# A minibinder against an Elizabethkingia heat-shock protein

The starting design, an 87-residue minibinder, lays its fourth strand alongside a strand of its target, a heat-shock protein from Elizabethkingia (possibly a single domain). All structures here are models, and every effect on binding is an estimate that no experiment has tested.

Target sequence: MKRILPVITLMVLMMSTTGCTTTQNLNTGLQRKWMLISMKEFSKDELMHAQAAVDLTSKDGKVSGYTAFMGCNNLSFRLNEKTGNKVSVSRVSGTKMFCPNHLDLENQFISLFPTMNSYSVEGHFLTLTNNNGDKMKFVAADWD

Starting design: PEIFEFDDFRVKIIRPAQGSVTLKLLPAPGETAEALPGVMINWGVDYNDDENTADLELDVSYRDRDGRRRREHYEYDLDLNQPDDDN

The predicted pose of the binder on its target:
Amino acid sequence: MKRILPVITLMVLMMSTTGCTTTQNLNTGLQRKWMLISMKEFSKDELMHAQAAVDLTSKDGKVSGYTAFMGCNNLSFRLNEKTGNKVSVSRVSGTKMFCPNHLDLENQFISLFPTMNSYSVEGHFLTLTNNNGDKMKFVAADWD
Amino acid sequence: PEIFEFDDFRVKIIRPAQGSVTLKLLPAPGETAEALPGVMINWGVDYNDDENTADLELDVSYRDRDGRRRREHYEYDLDLNQPDDDN
Repeated sequence: MKRILPVITLMVLMMSTTGCTTTQNLNTGLQRKWMLISMKEFSKDELMHAQAAVDLTSKDGKVSGYTAFMGCNNLSFRLNEKTGNKVSVSRVSGTKMFCPNHLDLENQFISLFPTMNSYSVEGHFLTLTNNNGDKMKFVAADWD
Repeated sequence: PEIFEFDDFRVKIIRPAQGSVTLKLLPAPGETAEALPGVMINWGVDYNDDENTADLELDVSYRDRDGRRRREHYEYDLDLNQPDDDN
């Protein structure tokens, strides 16, 4: 009698606790490649010529698997999603090699992107914002 | 700004008044940009928002004046409350 009740309760509690560790999954609406179409004073044509993009697709589930490209160096970053459409960038890394073109674009991105703390997805458009009112606007690369 | 100086180039670390840590690869004073294509920097910045600090890692690979491949590693803690004048 007394061995059945304690065992059942312990198994239920153990089952409840063993499923709590989750991977850092972005909202599925965010998990796309995003082409940059508006940032600071850069024209859409400049951004398109640079192939400026942030890639939030991660096939292997690695925490540091998100990437960006602003025309020269390959950039990587860690993005953490929070409730209420909040985000934070906790790590940025990349190469820094000589860039005959797009140096100003890449530098401005590296300066601005880690300050972004909120997002909005409307259809195929992503907007990032920060507490200073700065915005970065993107369109999904896979939009058909 | 923090500057890491080499014979033919320098790496300048900027803490802007608005924005985040940036890096510039520049010729050394009196040198041309000819050496810059041979320089490779792998960098990483970890932000700590609670303390308003950042941990910077630099791995600088370049060919010295003797033609030897050199690789130098730097780690540096940045206080983001004291922005640099980048102009």

Binder residues Ile41, Trp43, Val45 and Tyr47 pair through backbone hydrogen bonds with target Lys96, Gly94, Val92 and Ser90. The binder's Ser20 and Thr22 meet a target helix around Ser111, while its Leu36 and Pro37 rest against target Phe98. Each step mutates the parent sequence, the best design so far.

## The paired strand and its neighbors

Q: What does G44N do in the binder's fourth strand?

A: It underperforms heavily in silico. Gly44 only grazes target Arg91, Val92 and Ser93, and the asparagine variant cannot be placed reliably. There may be little room for a side chain here.

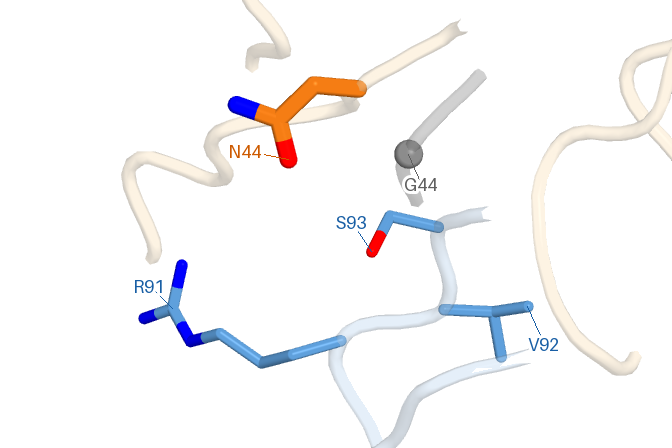
G44N near target Arg91, Val92 and Ser93, with the old residue gray, the new orange and the target's blue. Here and below, any dashes link polar atoms that lie close in one sampled model; some don't hold up in repeat predictions, and the text doesn't count them.

Q: How does P37R/W43Y, in a loop and the fourth strand, compare?

A: This pair underperforms by a wide computed margin. Tyr43 keeps the backbone bond to target Gly94 but lacks tryptophan's contacts with Val92 and Ile110, plausibly because its ring is smaller. Arg37 loses target Phe98, and binder Thr22 leaves target Ser111. Either mutation could be responsible.

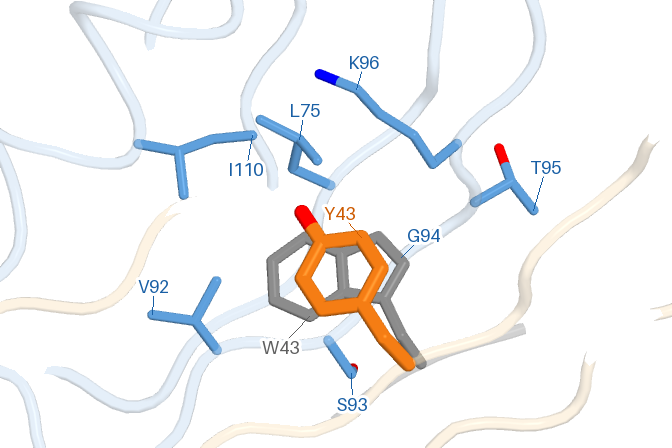
W43Y with target Val92 through Lys96 and Ile110.

Q: What about an aromatic ring on the same strand, I41Y?

A: In silico, it greatly underperforms. Ile41 both hydrogen-bonds to and leans against target Lys96, whereas the tyrosine variant has no dependable arrangement. A compact, branched side chain may support the pairing better.

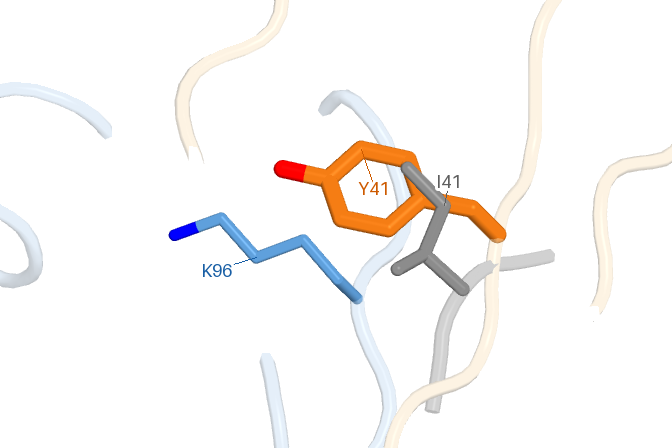
I41Y beside target Lys96.

Q: What follows from L23K, in the third strand?

A: Severe underperformance in silico. Leu23 bonds to target Lys96 through its backbone, and the variant's placement is uncertain. Lysine may disturb hydrophobic packing or bring like charges together.

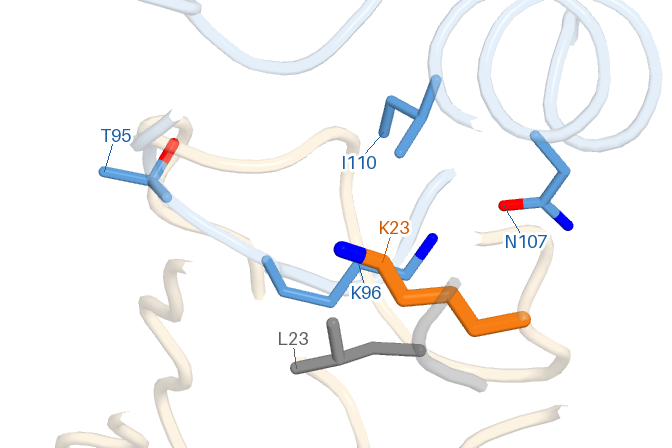
L23K overlaid on the earlier pose, with target Thr95, Lys96, Asn107 and Ile110.

Q: Does position 41 suit an acid, I41D?

A: It underperforms sharply in the models. Aspartate might seem a partner for target Lys96, but no convincing complex emerges. With tyrosine also disfavored, isoleucine's shape and preference for strands probably matter.

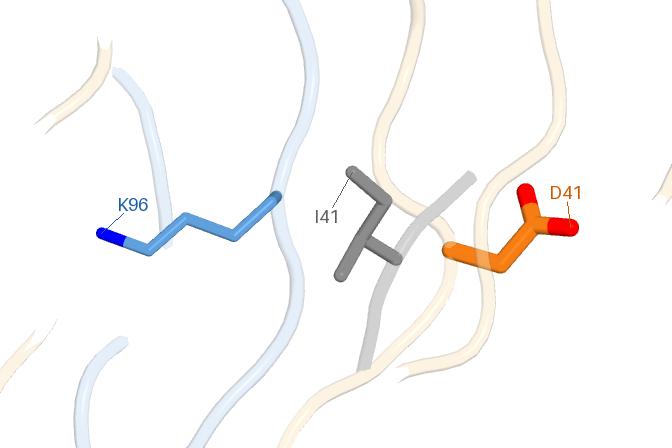
I41D beside target Lys96.

Q: What if D46Q/E57Q neutralizes acids on the fourth and fifth strands?

A: The variant substantially underperforms in silico. Asp46 forms a salt bridge with target Arg91, which Glu57 merely brushes. The variant's position is unresolved; lost charge attraction is a plausible cause, though this step cannot separate the mutations.

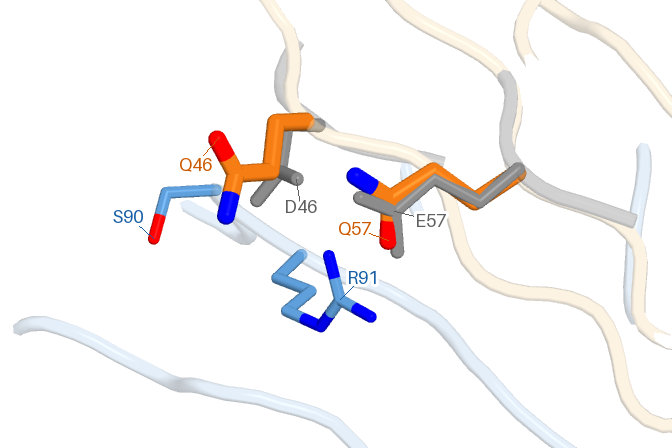
D46Q/E57Q overlaid on the earlier pose, with target Ser90 and Arg91.

Q: How does the third strand respond to T22R/L25F?

A: The design underperforms badly in silico. Thr22 sits against target Ile110 and Ser111, and Leu25 skims target Lys96 through Phe98. Both replacements are bulkier and might crowd the interface, but there is no trustworthy pose to confirm that.

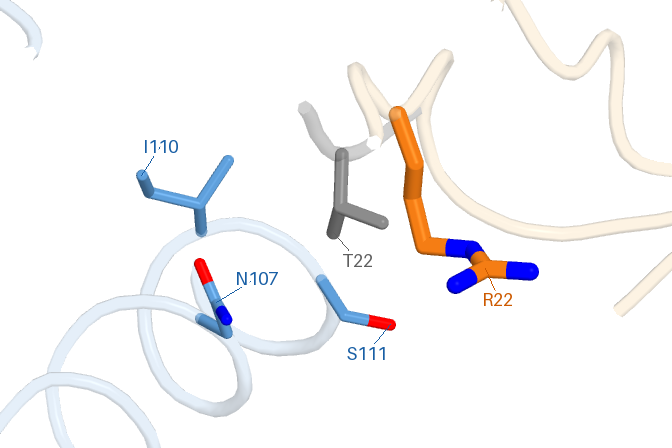
T22R with target Asn107, Ile110 and Ser111.

Q: What comes of Y47H, a smaller ring on the fourth strand?

A: It underperforms in silico. His47 loses tyrosine's backbone bond to target Ser90, and binder Ser20 loses a hydrogen bond to target Ser111. The larger ring may help hold the strand in register.

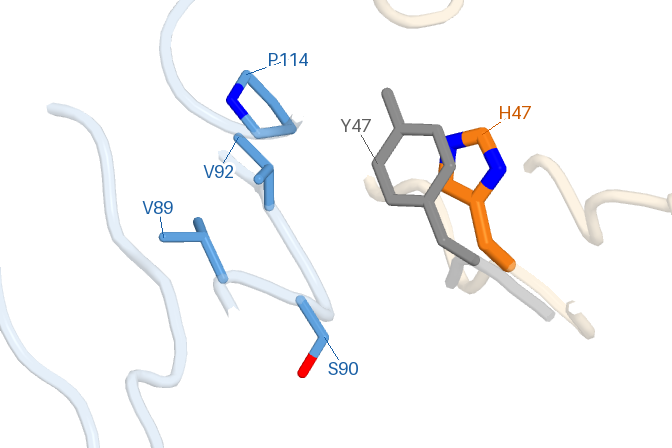
Y47H with target Val89, Ser90, Val92 and Pro114.

Q: And V39L/Y47K, which changes that position and the loop before the strand?

A: Here the computed underperformance is large. In the parent sequence, Val39 lightly touches target Lys96 and Met97, and Tyr47 pairs with target Ser90; the variant finds no reliable placement. Losing tyrosine may again be costly, although Leu39 could contribute.

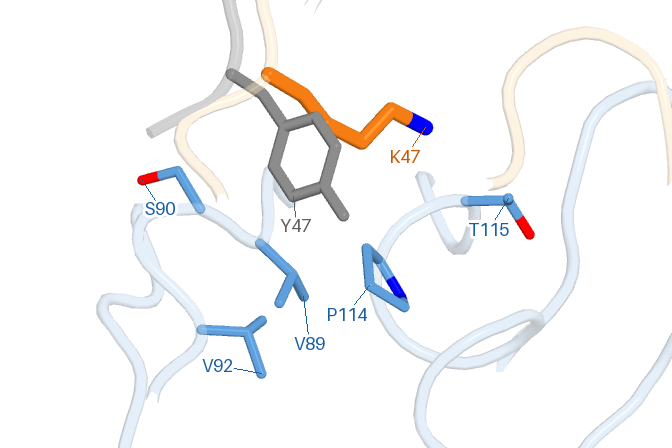
Y47K with target Val89, Ser90, Val92, Pro114 and Thr115.

## Around target Phe98 and along the strand

Q: What does A33E do in a binder loop?

A: It outperforms in silico and joins the parent sequence. Ala33 has no lasting target contact, while Glu33 rests against target Phe98. Its longer chain probably supplies methylene groups that reach the ring.

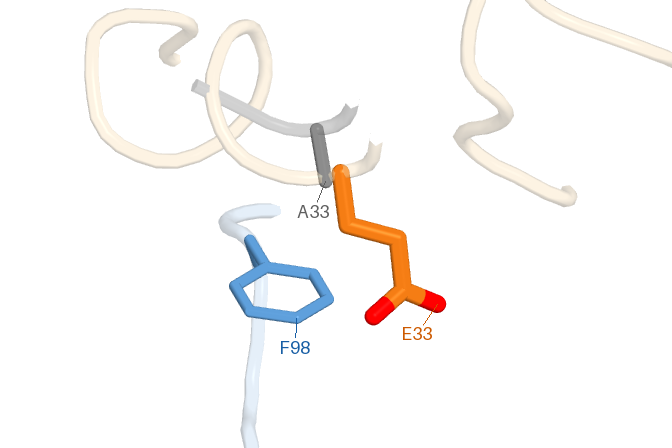
A33E beside target Phe98.

Q: How does L25S/E33W fare, shrinking a strand residue and enlarging that loop residue?

A: It strongly underperforms in the models. Both Leu25 and Glu33 now contact target Phe98 in the parent sequence, and the variant gives no credible complex. Serine may remove hydrophobic support, or tryptophan may not fit.

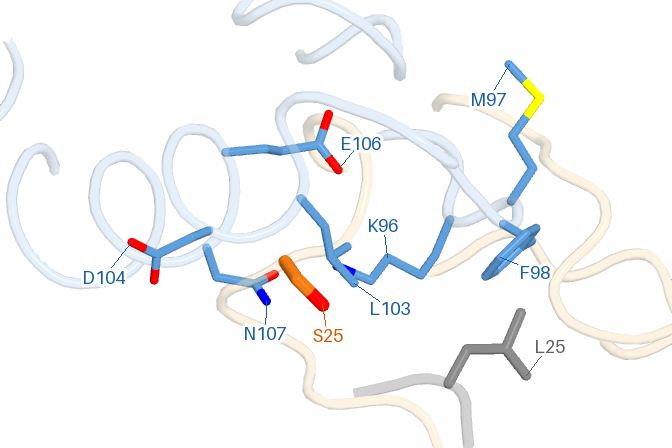
L25S overlaid on the earlier pose, with target residues including Lys96, Met97 and Phe98.

Q: What happens with D46Q alone?

A: It underperforms greatly in silico. Gln46 hydrogen-bonds to the backbone of target Ser90 but gives up the Arg91 salt bridge, and binder Ser20 loses a bond to target Ser111. A neutral hydrogen bond seems a poor substitute for the charge pair.

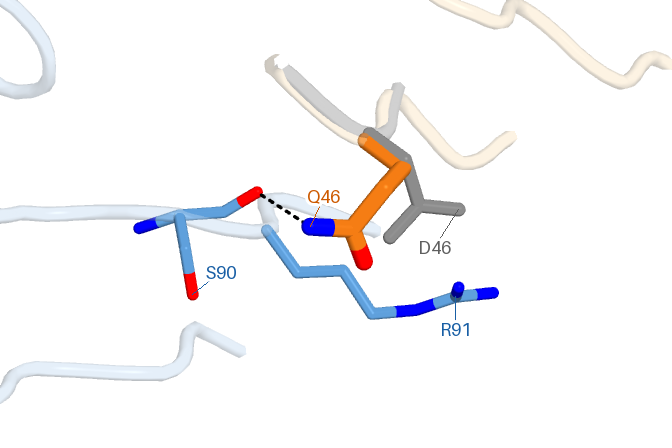
D46Q with target Ser90 and Arg91, the old binder overlaid on the new pose.

Q: What of L23Y/L36N, replacing a strand leucine and a loop leucine?

A: The models have it underperforming by far, with no settled pose. Leu23 bonds to target Lys96 and Leu36 lies against target Phe98. Tyrosine may pack awkwardly, and polar asparagine may suit the target's ring poorly.

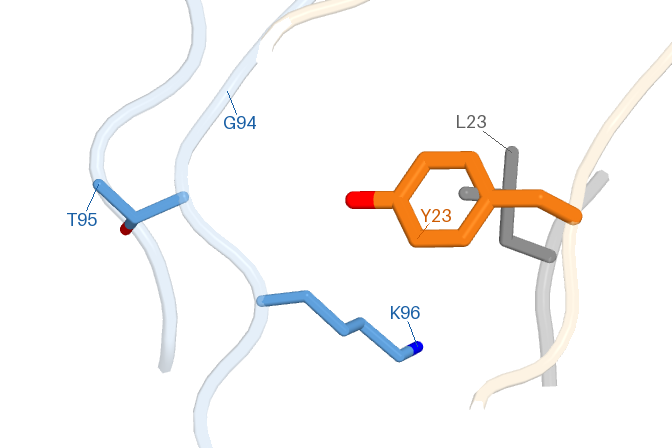
L23Y with target Gly94, Thr95 and Lys96.

Q: Where do the loop mutations S20K/L36Y leave the design?

A: About level in silico, so neither is kept. Lys20 retains backbone bonding to target Ser111 and reaches Thr115, while binder Trp43 adds a bond to target Gly94. However, Tyr36 only grazes target Phe98, binder Pro37 leaves it, and binder Thr22 loses its helix contacts. Gains and losses may cancel.

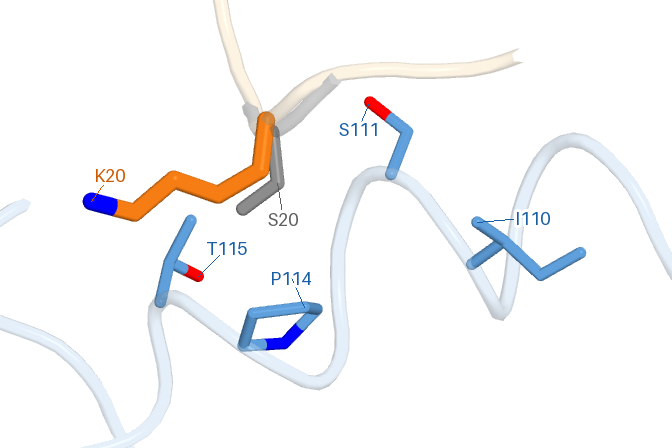
S20K with target Ile110, Ser111, Pro114 and Thr115.

Q: What does trimming a loop side chain with V39A do?

A: The variant underperforms in silico. Val39 scarcely meets the target, yet with alanine, binder Pro37 loses target Phe98 and binder Met40 loses target Thr95 and Met97. Valine probably braces the loop for its neighbors.

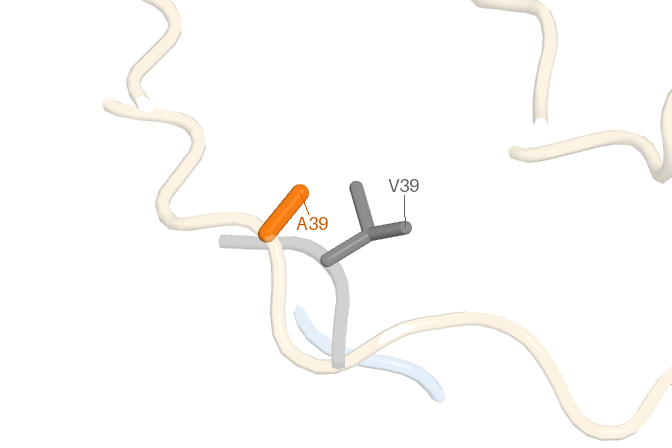
V39A, with no target residue near enough to draw.

## The strand's flank and the target helix

Q: How does D49E, just beyond the fourth strand, compare?

A: It outperforms the parent sequence in silico and is carried forward. Asp49 has no consistent target partner, whereas Glu49 forms a salt bridge with target Lys82 and a hydrogen bond with Ser88. One extra methylene apparently brings the charge within reach. Helix contacts shift too: binder Thr22 trades target Ile110 for a bond to Asn107, and binder Ser20 loses target Pro114 and its backbone pairing with Ser111.

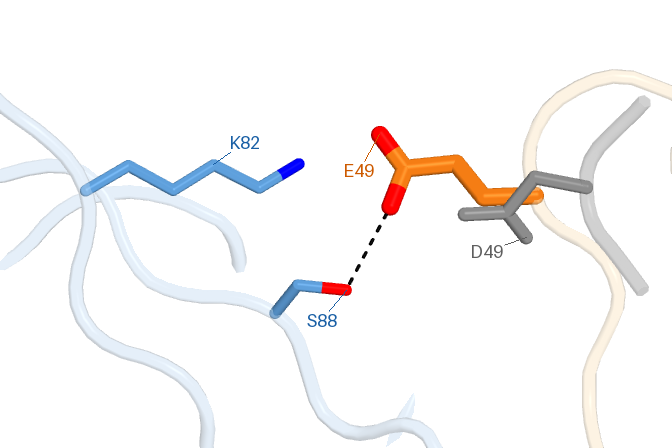
D49E with target Lys82 and Ser88.

Q: Does K24R, on the third strand, make a difference?

A: It roughly ties in silico and is not retained. Both side chains are positive and only skim target Lys96 and Asn107, consistent with little change.

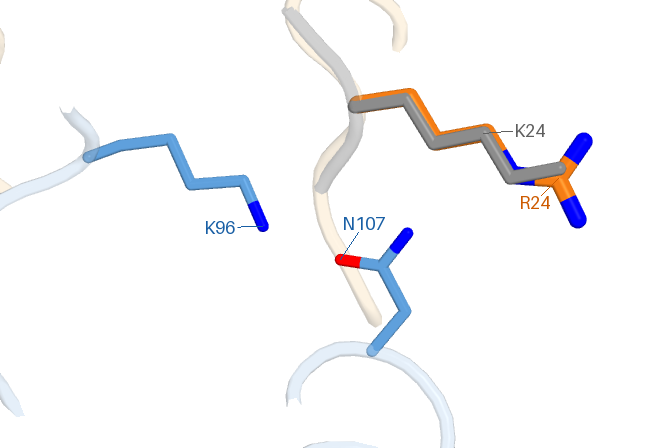
K24R near target Lys96 and Asn107.

Q: What results from F4I/T22V, on the first and third strands?

A: In silico, the pair outperforms, and both mutations stay. Val22 exchanges threonine's hydrogen bond to target Asn107 for packing against Asn107 and Ile110, and keeps Ser111. Binder Gln18 gains a bond to target Ser111, and binder Ser20 regains target Pro114. A methyl replacing a hydroxyl may suit this helix face, but position 4, without steady target contact either way, could help through the fold.

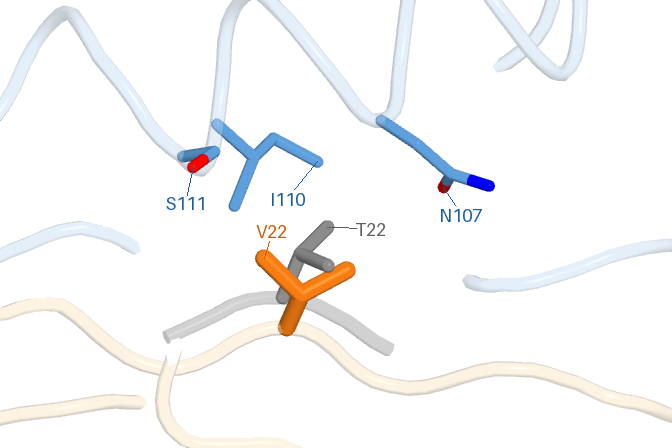
T22V with target Asn107, Ile110 and Ser111.

## The whole interface

The best design carries F4I/T22V/A33E/D49E. It far outperforms the start in silico, and its interface is predicted with confidence.

Its sequence: PEIIEFDDFRVKIIRPAQGSVVLKLLPAPGETEEALPGVMINWGVDYNEDENTADLELDVSYRDRDGRRRREHYEYDLDLNQPDDDN

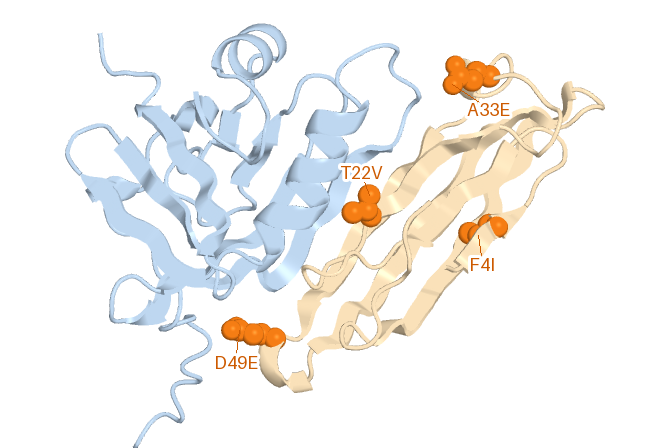
The whole complex, target pale blue and binder pale orange, with side chains that differ from the start as orange spheres.

The predictions favor a binder strand paired with target Ser90 through Lys96, carrying branched Ile41, small Gly44 and the large rings of Trp43 and Tyr47. They favor acids at binder positions 46 and 49, facing target Arg91 and Lys82, with glutamate's length at 49.

Around that strand, the models prefer binder Glu33, Leu36 and Pro37 against target Phe98, with Val39 as likely support and Leu23 near target Lys96. Compact, nonpolar Val22 appears to suit the target helix, though it is tested only alongside F4I. The predictions argue against neutralizing binder Asp46, trimming Val39, placing asparagine at 44, or giving positions 23 and 41 charged or bulkier side chains.